# Antibody Design Against a Cupin Type-2 Domain-Containing Protein

The target is a cupin type-2 domain-containing protein from leotiomyceta.

Target sequence: MAFTVAYTTSEFPADLNSDADLKAHERVAASGNLGLVKKGGTVVREVDFAPNSAPLMHRTQSLDYGVVLEGEIEMILDSGETRLLKRGDVAVQRATMHGWRNPQEKEWTRMLFVLQDCKPLVVGGQELGEDVTQAKGDGVLHSS

Starting antibody Fv, numbered sequentially along each chain: VH: QVQLVQSGAEVKKPGESVKVSCKASGYNFITFYTHWVRQAPGQGLEWMGWISFGSDSSQYNEKFKGRVTITADKSTSTAYMELSSLRSEDTAVYYCARIGPRENYWGQGTTVTVSS VL: DIQMTQSPSSLSASVGDRVTITCKASQNIGGNLAWYQQKPGKAPKLLISSASSLQSGVPSRFSGSGSGTDFTLTISSLQPEDFATYFCQQSYIMLLTFGQGTKVEIK

Predicted complex (target, then binder):
């Protein structure tokens, strides 16, 4: 798995006056301190998924749009339910525990993600927190 | 009523193969991984592998590579696990399971005894 | 592989006691940990998912805590039906691994 950050925003609505958004993005990029989600803002990234890898389960405090650009992806939900997505398909992740797996034997999959900060989600009277591990320990993704 | 019902106990000799079945009901098994997990007498649980029926692909524990095959018959909602070249240490209860982050369901287990 | 190490391997306790079981992962798994209860001759039963989320129908005396590498299952007031073996399982990567188990006995 490999990824590239295409852009970030640090506030909503974005302030485009005097390149404020671009300067903020440049500071975030230079800091090396970006998690998967930018608090108060958005992160746009592309992710490449290796063939036939095991799914890694994670949850972010965000509303995510995921688009398959190339190949196929298997989305695993918190119930264990899976859905196969193909090029052009859009997944919406509403701060749930989920995983992604490229089920293809030889071909890589590429996805575009837009992660948007959201208010804390409360389920069953309990606030759900962020649960991302692959970027901290050993993965190609890096998060706070 | 999610249920996983497994085939009955097996007694085998070293070098033989065993094929355990797991019939799913109460859910769309095509959209879930089916896992196989075994437990030797007095021991912990050992994951063997899983199959995704939706993508017709699987992953196996490297320990069993070359000896385990997990398959499915979609028309009968039944998964199978076949373990070949049996050894005495393969004596265990074999479980099929639907395992997700939030919930899971287990079959009743199938005892396989390998004795010389 | 992610190794899961439980402690203790067994313990003896009386009804009403507070029981604590620990599980250590060989790498950071976030909160991706499940706890199971298993009674002799039965399949494992899921008690807690995502380190702390209690399953439906599981008594509130069961609780889980922890994140990263160190996790704890607590039974606040042990009941007769709680004598069983308990397992942890990492749910971070779908190449599953389990702790070796902790047997909880009456005494």
């Amino acid at each position: 798995m490999a990824f590239t950050v295409a852009y970030t925003t640090s506030e909503f609505p974005a302030d485009l006056n005097s390149d404020a958004d671009l300067k903020a993005h440049e500071r975030v990029a230079a800091s090396g301190n970006l998690g998967l989600v930018k608090k108060g803002g958005t992160v746009v990234r592309e992710v490449d998924f290796a063939p036939n890898s095991a799914p890694l389960m994670h949850r972010t405090q965000s509303l995510d749009y995921g688009v398959v650009l190339e190949g196929e992806i298997e989305m695993i939900l918190d119930s264990g339910e899976t859905r196969l997505l193909k090029r052009g398909d859009v997944a919406v992740q509403r701060a749930t525990m989920h995983g992604w797996r490229n089920p293809q034997e030889k071909e890589w999959t590429r996805m575009l993600f837009v992660l948007q900060d959201c208010k804390p989600l409360v389920v069953g009277g309990q606030e759900l927190g962020e649960d991302v591990t692959q970027a901290k320990g050993d993965g190609v993704l890096h998060s706070s | 009523q999610v249920q996983l019902v497994q085939s009955g106990a097996e007694v085998k000799k070293p070098g033989e193969s065993v094929k355990v079945s797991c019939k799913a009901s109460g859910y769309n098994f095509i959209t879930f991984y089916t896992h196989w997990v075994r437990q030797a007498p007095g021991q912990g649980l050992e994951w063997m592998g899983w199959i995704s029926f939706g993508s017709d692909s699987s992953q196996y524990n490297e320990k069993f590579k070359g000896r385990v095959t997990i398959t499915a018959d979609k028309s009968t909602s039944t998964a199978y696990m076949e373990l070949s070249s049996l050894r005495s240490e393969d004596t265990a209860v074999y479980y099929c399971a639907r395992i997700g982050p939030r919930e899971n369901y287990w079959g009743q287990g199938t005892t396989v005894t390998v004795s010389s | 592989d992610i190794q899961m190490t439980q402690s203790p391997s067994s313990l003896s306790a009386s009804v009403g006691d507070r029981v604590t079981i620990t599980c250590k992962a060989s790498q950071n798994i976030g909160g991706n940990l499940a706890w199971y209860q298993q009674k002799p001759g039965k399949a494992p039963k899921l008690l807690i998912s995502s380190a702390s989320s209690l399953q439906s129908g599981v008594p509130s005396r069961f609780s889980g805590s922890g994140s990263g590498t160190d996790f704890t299952l607590t039974i606040s007031s042990l009941q007769p039906e709680d004598f069983a073996t308990y397992f942890c399982q990492q749910s971070y990567i779908m190449l599953l691994t389990f702790g070796q188990g902790t047997k909880v006995e009456i005494k």

All structures and effects on binding described here are computed predictions, not measurements.

## Mutant 1

Heavy-chain Phe32Leu (CDR-H1) and light-chain Leu95Ala (CDR-L3) are predicted to bind far worse than the starting design, which is retained. Originally, Phe32 lies against target Gly80 and Glu81, and Leu95 against target Ala54. The mutant has no reliable docked structure. Both replacements remove hydrophobic surface, so either could loosen the fit.

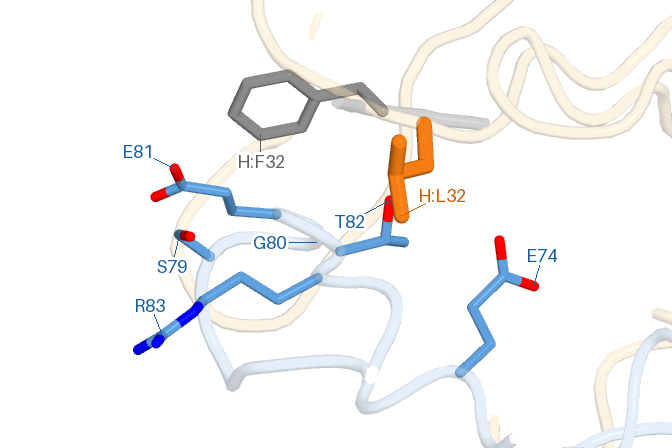
Heavy-chain Phe32Leu overlaid on the earlier pose near target Gly80 and Glu81, with the old side chain gray, the new one orange and target residues blue. Here and below, any dashes link polar atoms that lie close in one sampled model; the text counts only contacts that most of the models share.

## Mutant 2

Heavy-chain Tyr33Glu (CDR-H1), compared with the best design so far, gives far weaker predicted binding and is discarded. Tyr33 hydrogen-bonds to target Glu74 and rests on target Pro55, Ile76 and Thr82. The mutant cannot be placed with confidence. Glutamate probably fails to cover this surface and brings a negative charge close to Glu74.

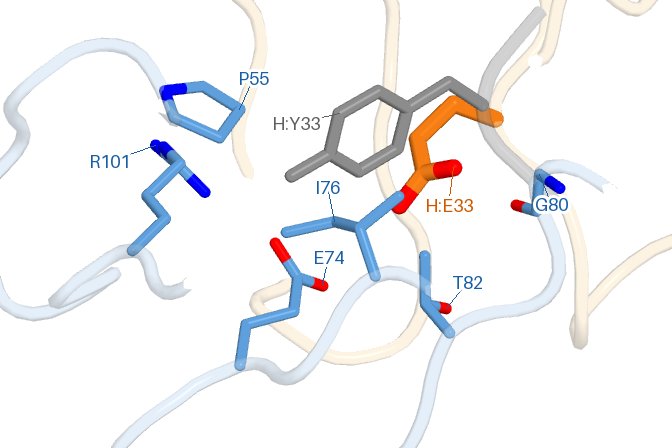
Heavy-chain Tyr33Glu overlaid on the earlier pose near target Pro55, Glu74, Ile76 and Thr82.

## Mutant 3

The heavy-chain Trp50Phe mutant (CDR-H2) looks like a better binder in the model and becomes the best design so far. Both rings lie against target Arg101, and aromatic faces generally suit arginine's flat, charged group. Heavy-chain Tyr33 loses contact with target Pro55, as does heavy-chain Gln59 with target Ala54. The smaller ring may fit more comfortably, but the contacts do not explain the gain.

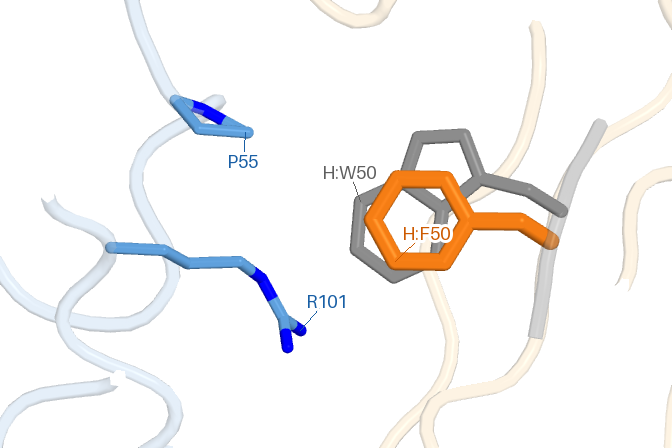
Heavy-chain Trp50Phe beside target Pro55 and Arg101.

## Mutant 4

For heavy-chain Thr31Ile, Ser55Tyr and Arg98Lys with light-chain Gly31Ser, the computed outcome is strongly negative for binding, and the best design so far stands.

Beforehand, heavy-chain Thr31 makes backbone hydrogen bonds with target Thr82, Ser55 hydrogen-bonds to target Glu74 beside Pro103, and Arg98 grazes target Ser79. The light-chain Gly31 backbone bonds to target Asp131. No dependable pose emerges afterward. Tyrosine may crowd position 55, although no replacement is isolated.

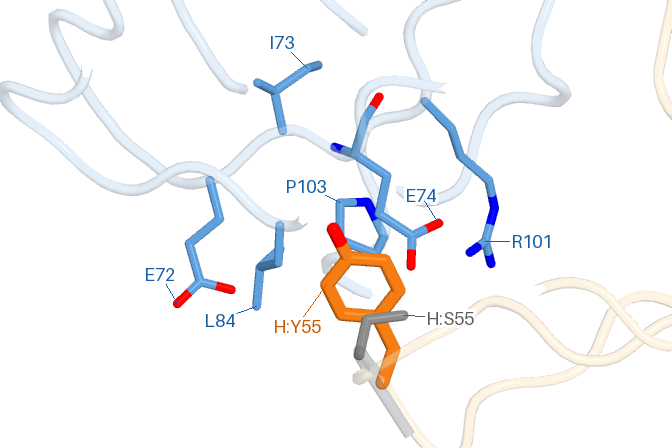
Heavy-chain Ser55Tyr overlaid on the earlier pose near target Glu74, Leu84 and Pro103.

## Mutant 5

Heavy-chain Phe50Tyr and Ser58Lys with light-chain Gly31Phe and Tyr92Phe are predicted to be far worse than the best design so far and are dropped.

Heavy-chain Phe50 contacts target Arg101, which Ser58 only brushes. Light-chain Gly31 bonds to target Asp131, while Tyr92 touches target Leu56 and hydrogen-bonds to the backbones of target Met57 and Gln134. The mutant's placement is uncertain. Removing the Tyr92 hydroxyl or putting lysine near Arg101 could each contribute.

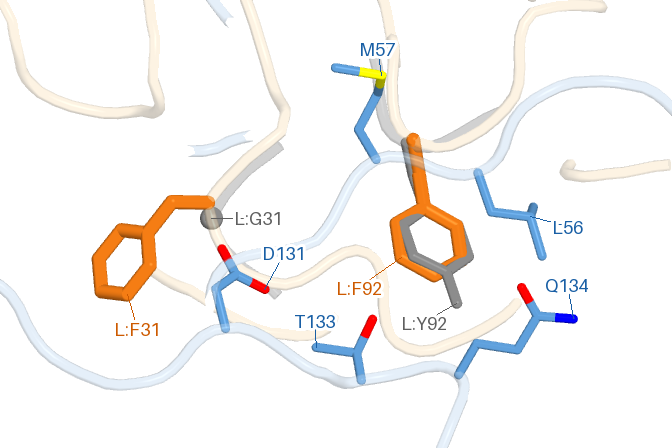
Light-chain Tyr92Phe and Gly31Phe overlaid on the earlier pose near target Leu56, Met57, Asp131 and Gln134.

## Mutant 6

The mutant combining heavy-chain Ser57Asn (CDR-H2) and light-chain Gly31Pro (CDR-L1) looks like a far worse binder in the prediction and is not kept.

Asn57 preserves serine's hydrogen bond to target Arg101 and adds one to the target Pro103 backbone. Pro31 touches target Asp131 but loses glycine's backbone bond to it, as expected for a residue without an amide hydrogen. Light-chain Tyr92 gains a bond to target Thr133, while light-chain Met94 loses its backbone pairing with target Pro55. The losses may outweigh the gains.

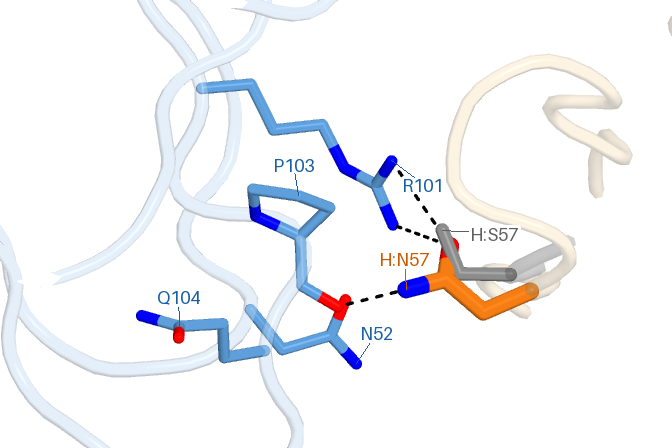
Heavy-chain Ser57Asn beside target Arg101 and Pro103.

## Mutant 7

Heavy-chain Phe32Met with light-chain Asn32Val has a strongly negative computed effect on binding, leaving the best design so far unchanged. Phe32 covers target Gly80 and Glu81, whereas Asn32 only skims target Met57, Met97 and Asp131. The model finds no convincing pose. As in mutant 1, a flat ring may suit the exposed backbone at Gly80 better than an aliphatic chain, though neither mutant tests this alone.

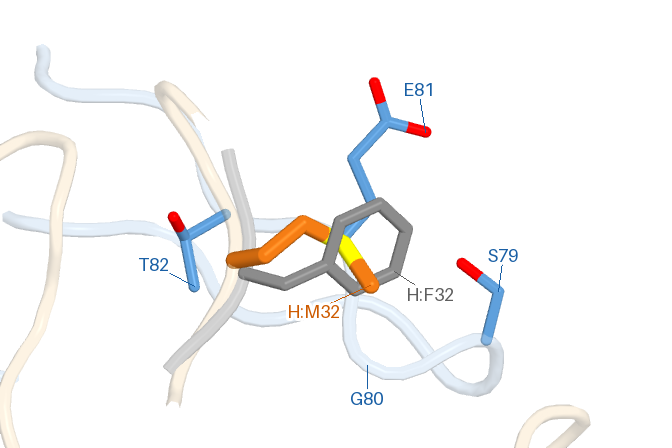
Heavy-chain Phe32Met overlaid on the earlier pose near target Gly80 and Glu81.

## Mutant 8

Heavy-chain Gln59Glu with light-chain Ile29Asn, Gly30Asp and Tyr92Trp is predicted to bind worse than the best design so far and is set aside.

Heavy-chain Glu59 trades a hydrogen bond to the target Asn52 backbone for a salt bridge with target Arg101. Light-chain residues 29 and 30 give up faint contacts with target Asp131 and Thr133, and Asp30 instead grazes target Met57, His58 and Arg59. Trp92 holds target Leu56 and Met57 but loses Gln134. Light-chain Ile93 also leaves target Leu56, and Met94 loses its backbone bond to target Pro55. The salt bridge apparently cannot compensate.

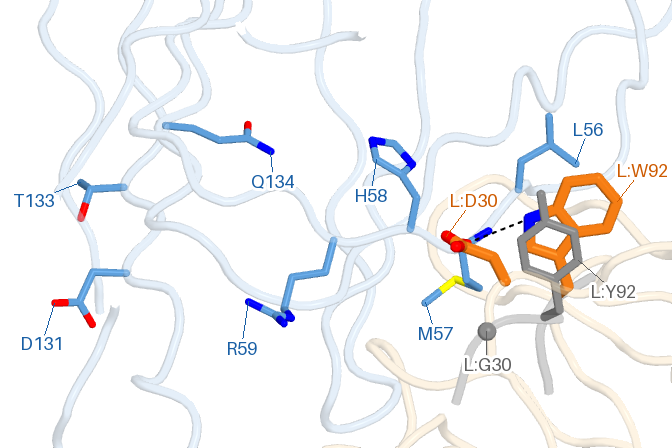
Light-chain Tyr92Trp and Gly30Asp near target Leu56, Met57, Arg59 and Gln134.

## Mutant 9

The mutant carrying heavy-chain Gln59His, Arg98Asn and Gly100Gln with light-chain Asn32Tyr looks like a far worse binder in the model and is rejected.

Heavy-chain Gln59 originally bonds to the target Asn52 backbone. The other contacts are marginal: heavy-chain Arg98 and Gly100 near target Ser79, and light-chain Asn32 near target Met57, Met97 and Asp131. No trustworthy pose results. Larger residues at heavy-chain 100 or light-chain 32 may lack room.

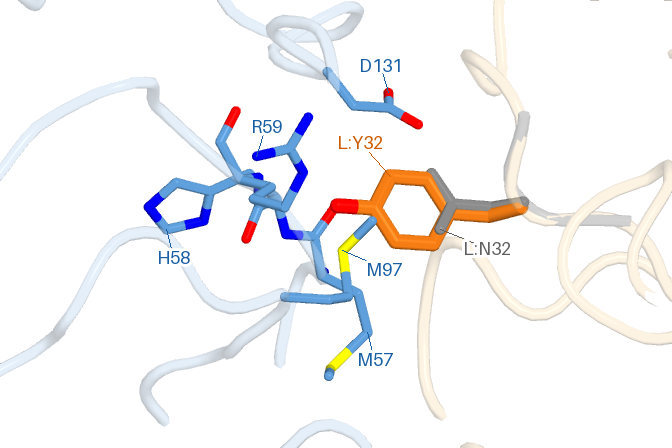
Light-chain Asn32Tyr overlaid on the earlier pose near target Met57, Met97 and Asp131.

## Mutant 10

For heavy-chain Ser57Arg and Gly100Gln, the computed outcome is strongly negative for binding, so neither is carried forward. Ser57 hydrogen-bonds to target Arg101, and Gly100 (CDR-H3) brushes target Ser79 and Gly80. The mutant does not dock reliably. Arg57 could repel Arg101, while Gln100, shared with mutant 9, could distort a loop that depends on glycine's flexibility.

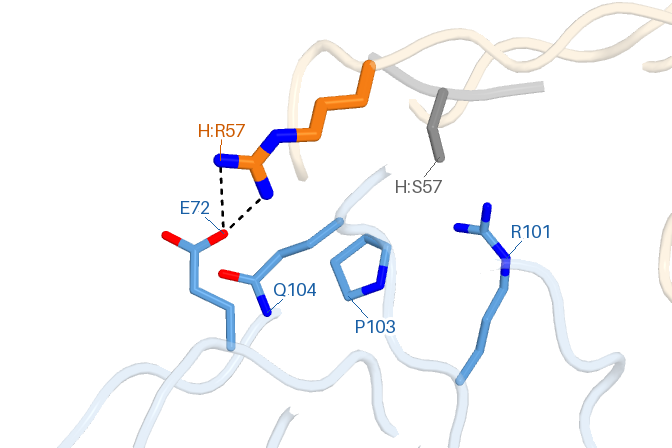
Heavy-chain Ser57Arg near target Arg101 and Pro103.

## Mutant 11

Heavy-chain Tyr33Gly is predicted to be far worse than the best design so far and is discarded. Glycine removes the side chain that bonds to target Glu74 and covers target Ile76 and Thr82, and no credible pose remains. Since glycine is uncharged, repulsion cannot explain both this result and Tyr33Glu. The likelier common cause is loss of the ring and its hydroxyl.

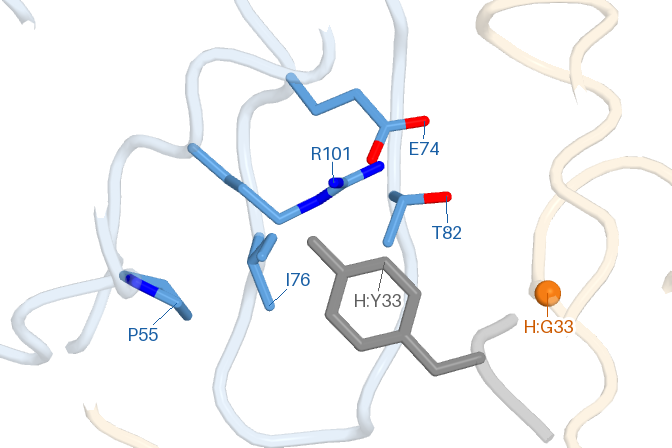
Heavy-chain Tyr33Gly near target Glu74, Ile76 and Thr82.

## Mutant 12

The heavy-chain Thr31Arg and Gly54Glu mutant looks like a better binder in the prediction and becomes the best design so far.

Arg31 (CDR-H1) keeps the backbone bonds to target Thr82 and adds contact with target Glu81 and Arg83, despite sharing the latter's charge. Gly54 (CDR-H2) scarcely reaches target Leu84, but Glu54 rests against it and hydrogen-bonds to its backbone. Heavy-chain Ser55 now touches Leu84 too. Broader coverage of this target strand plausibly explains the gain, though the two contributions cannot be separated.

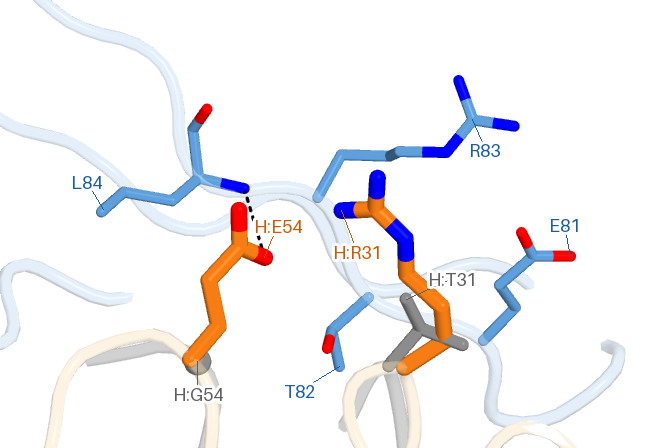
Heavy-chain Thr31Arg and Gly54Glu along target Glu81, Thr82, Arg83 and Leu84.

## Mutant 13

Heavy-chain Phe50Trp with Ser58Ala has a negative computed effect on binding, and the best design so far is retained.

Trp50 still contacts target Arg101, but Ala58 lacks the backbone bond that Ser58 makes to target Asn52. Heavy-chain Gln59 gains a bond to Asn52 and loses one to Arg101, while heavy-chain Ser55 and Ser57 leave target Leu84 and Pro103, respectively. The result agrees with mutant 3 in favoring phenylalanine, although Ala58 may also matter.

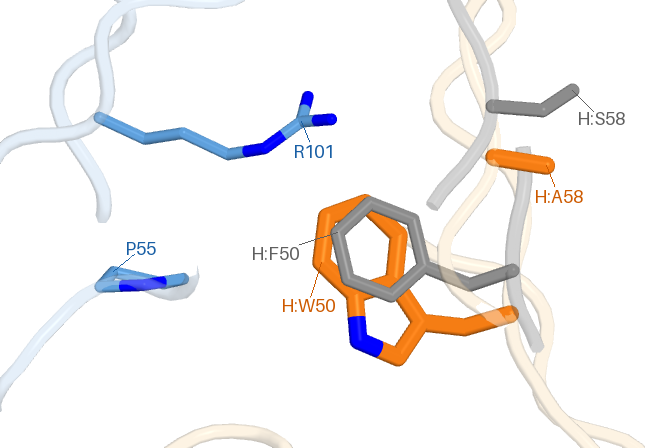
Heavy-chain Phe50Trp and Ser58Ala, with target Pro55 and Arg101.

## Mutant 14

Heavy-chain Ser55Ala and Pro101Lys with light-chain Asn32Gly and Ile93Pro are predicted to bind better than the best design so far and are carried forward.

Heavy-chain Ala55 gives up serine's hydrogen bond to target Glu74 but nestles against target Glu74, Leu84 and Pro103. Where Pro101 simply touches target Asp78, Lys101 adds a backbone hydrogen bond and a salt bridge, while heavy-chain Arg102 loses its own bridge to that residue.

Light-chain Gly32 sheds asparagine's faint contacts. Pro93 meets target Asp78 and Gly80, whereas Ile93 lay on target Ala54 and Leu56. Light-chain Tyr92 leaves target Leu56 and swaps its backbone bond with target Met57 for packing. These shifts suggest that the light chain settles differently, and no single replacement can be credited.

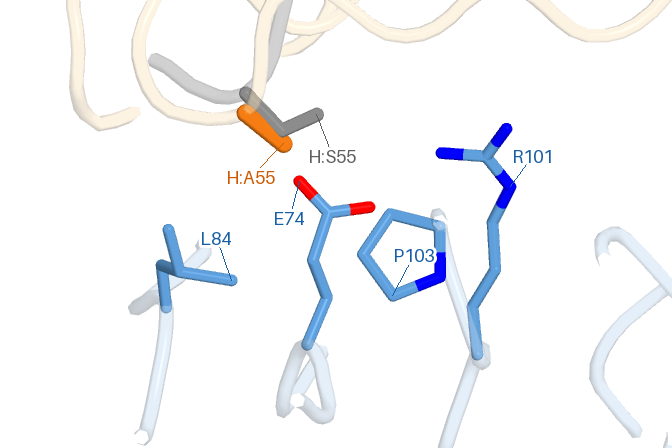
Heavy-chain Ser55Ala among target Glu74, Leu84, Arg101 and Pro103.

## The resulting design

The best design overall is mutant 14, which includes the replacements from mutants 3 and 12. It has a confidently modelled interface and is predicted to bind far better than the starting design.

Final sequence: VH: QVQLVQSGAEVKKPGESVKVSCKASGYNFIRFYTHWVRQAPGQGLEWMGFISFEADSSQYNEKFKGRVTITADKSTSTAYMELSSLRSEDTAVYYCARIGKRENYWGQGTTVTVSS VL: DIQMTQSPSSLSASVGDRVTITCKASQNIGGGLAWYQQKPGKAPKLLISSASSLQSGVPSRFSGSGSGTDFTLTISSLQPEDFATYFCQQSYPMLLTFGQGTKVEIK

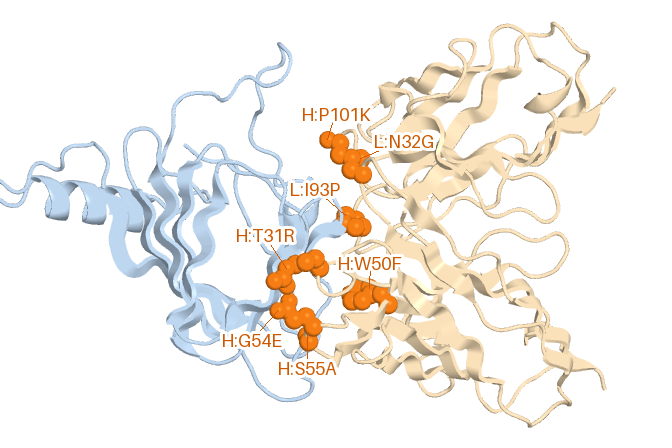
The whole final complex, with the target pale blue, the binder pale orange and side chains that differ from the start as orange spheres.

## What the predictions favor

The heavy chain carries most of the interface. The clearest preferences are Tyr33, which pairs with target Glu74 and covers Ile76 and Thr82, and phenylalanine over tryptophan at heavy-chain 50, against target Arg101.

The remaining evidence comes from combined replacements. On the heavy chain, the predictions favor a ring at 32 over target Gly80, and long side chains at 31 and 54 along the target strand from Glu81 to Leu84. They also favor a small residue at 55, hydrogen-bonding Ser57, Ser58 and Gln59 around target Arg101, and a positive CDR-H3 residue for target Asp78. Light-chain Tyr92, Pro93 and Met94 supply packing around target Pro55, Met57, Ile76, Asp78 and Met97.

Above all, the predictions argue against stripping the ring from heavy-chain 33. More tentatively, they disfavor replacing heavy-chain Gly100 or light-chain Gly31, adding bulk at light-chain 32, and placing positive charges beside target Arg101.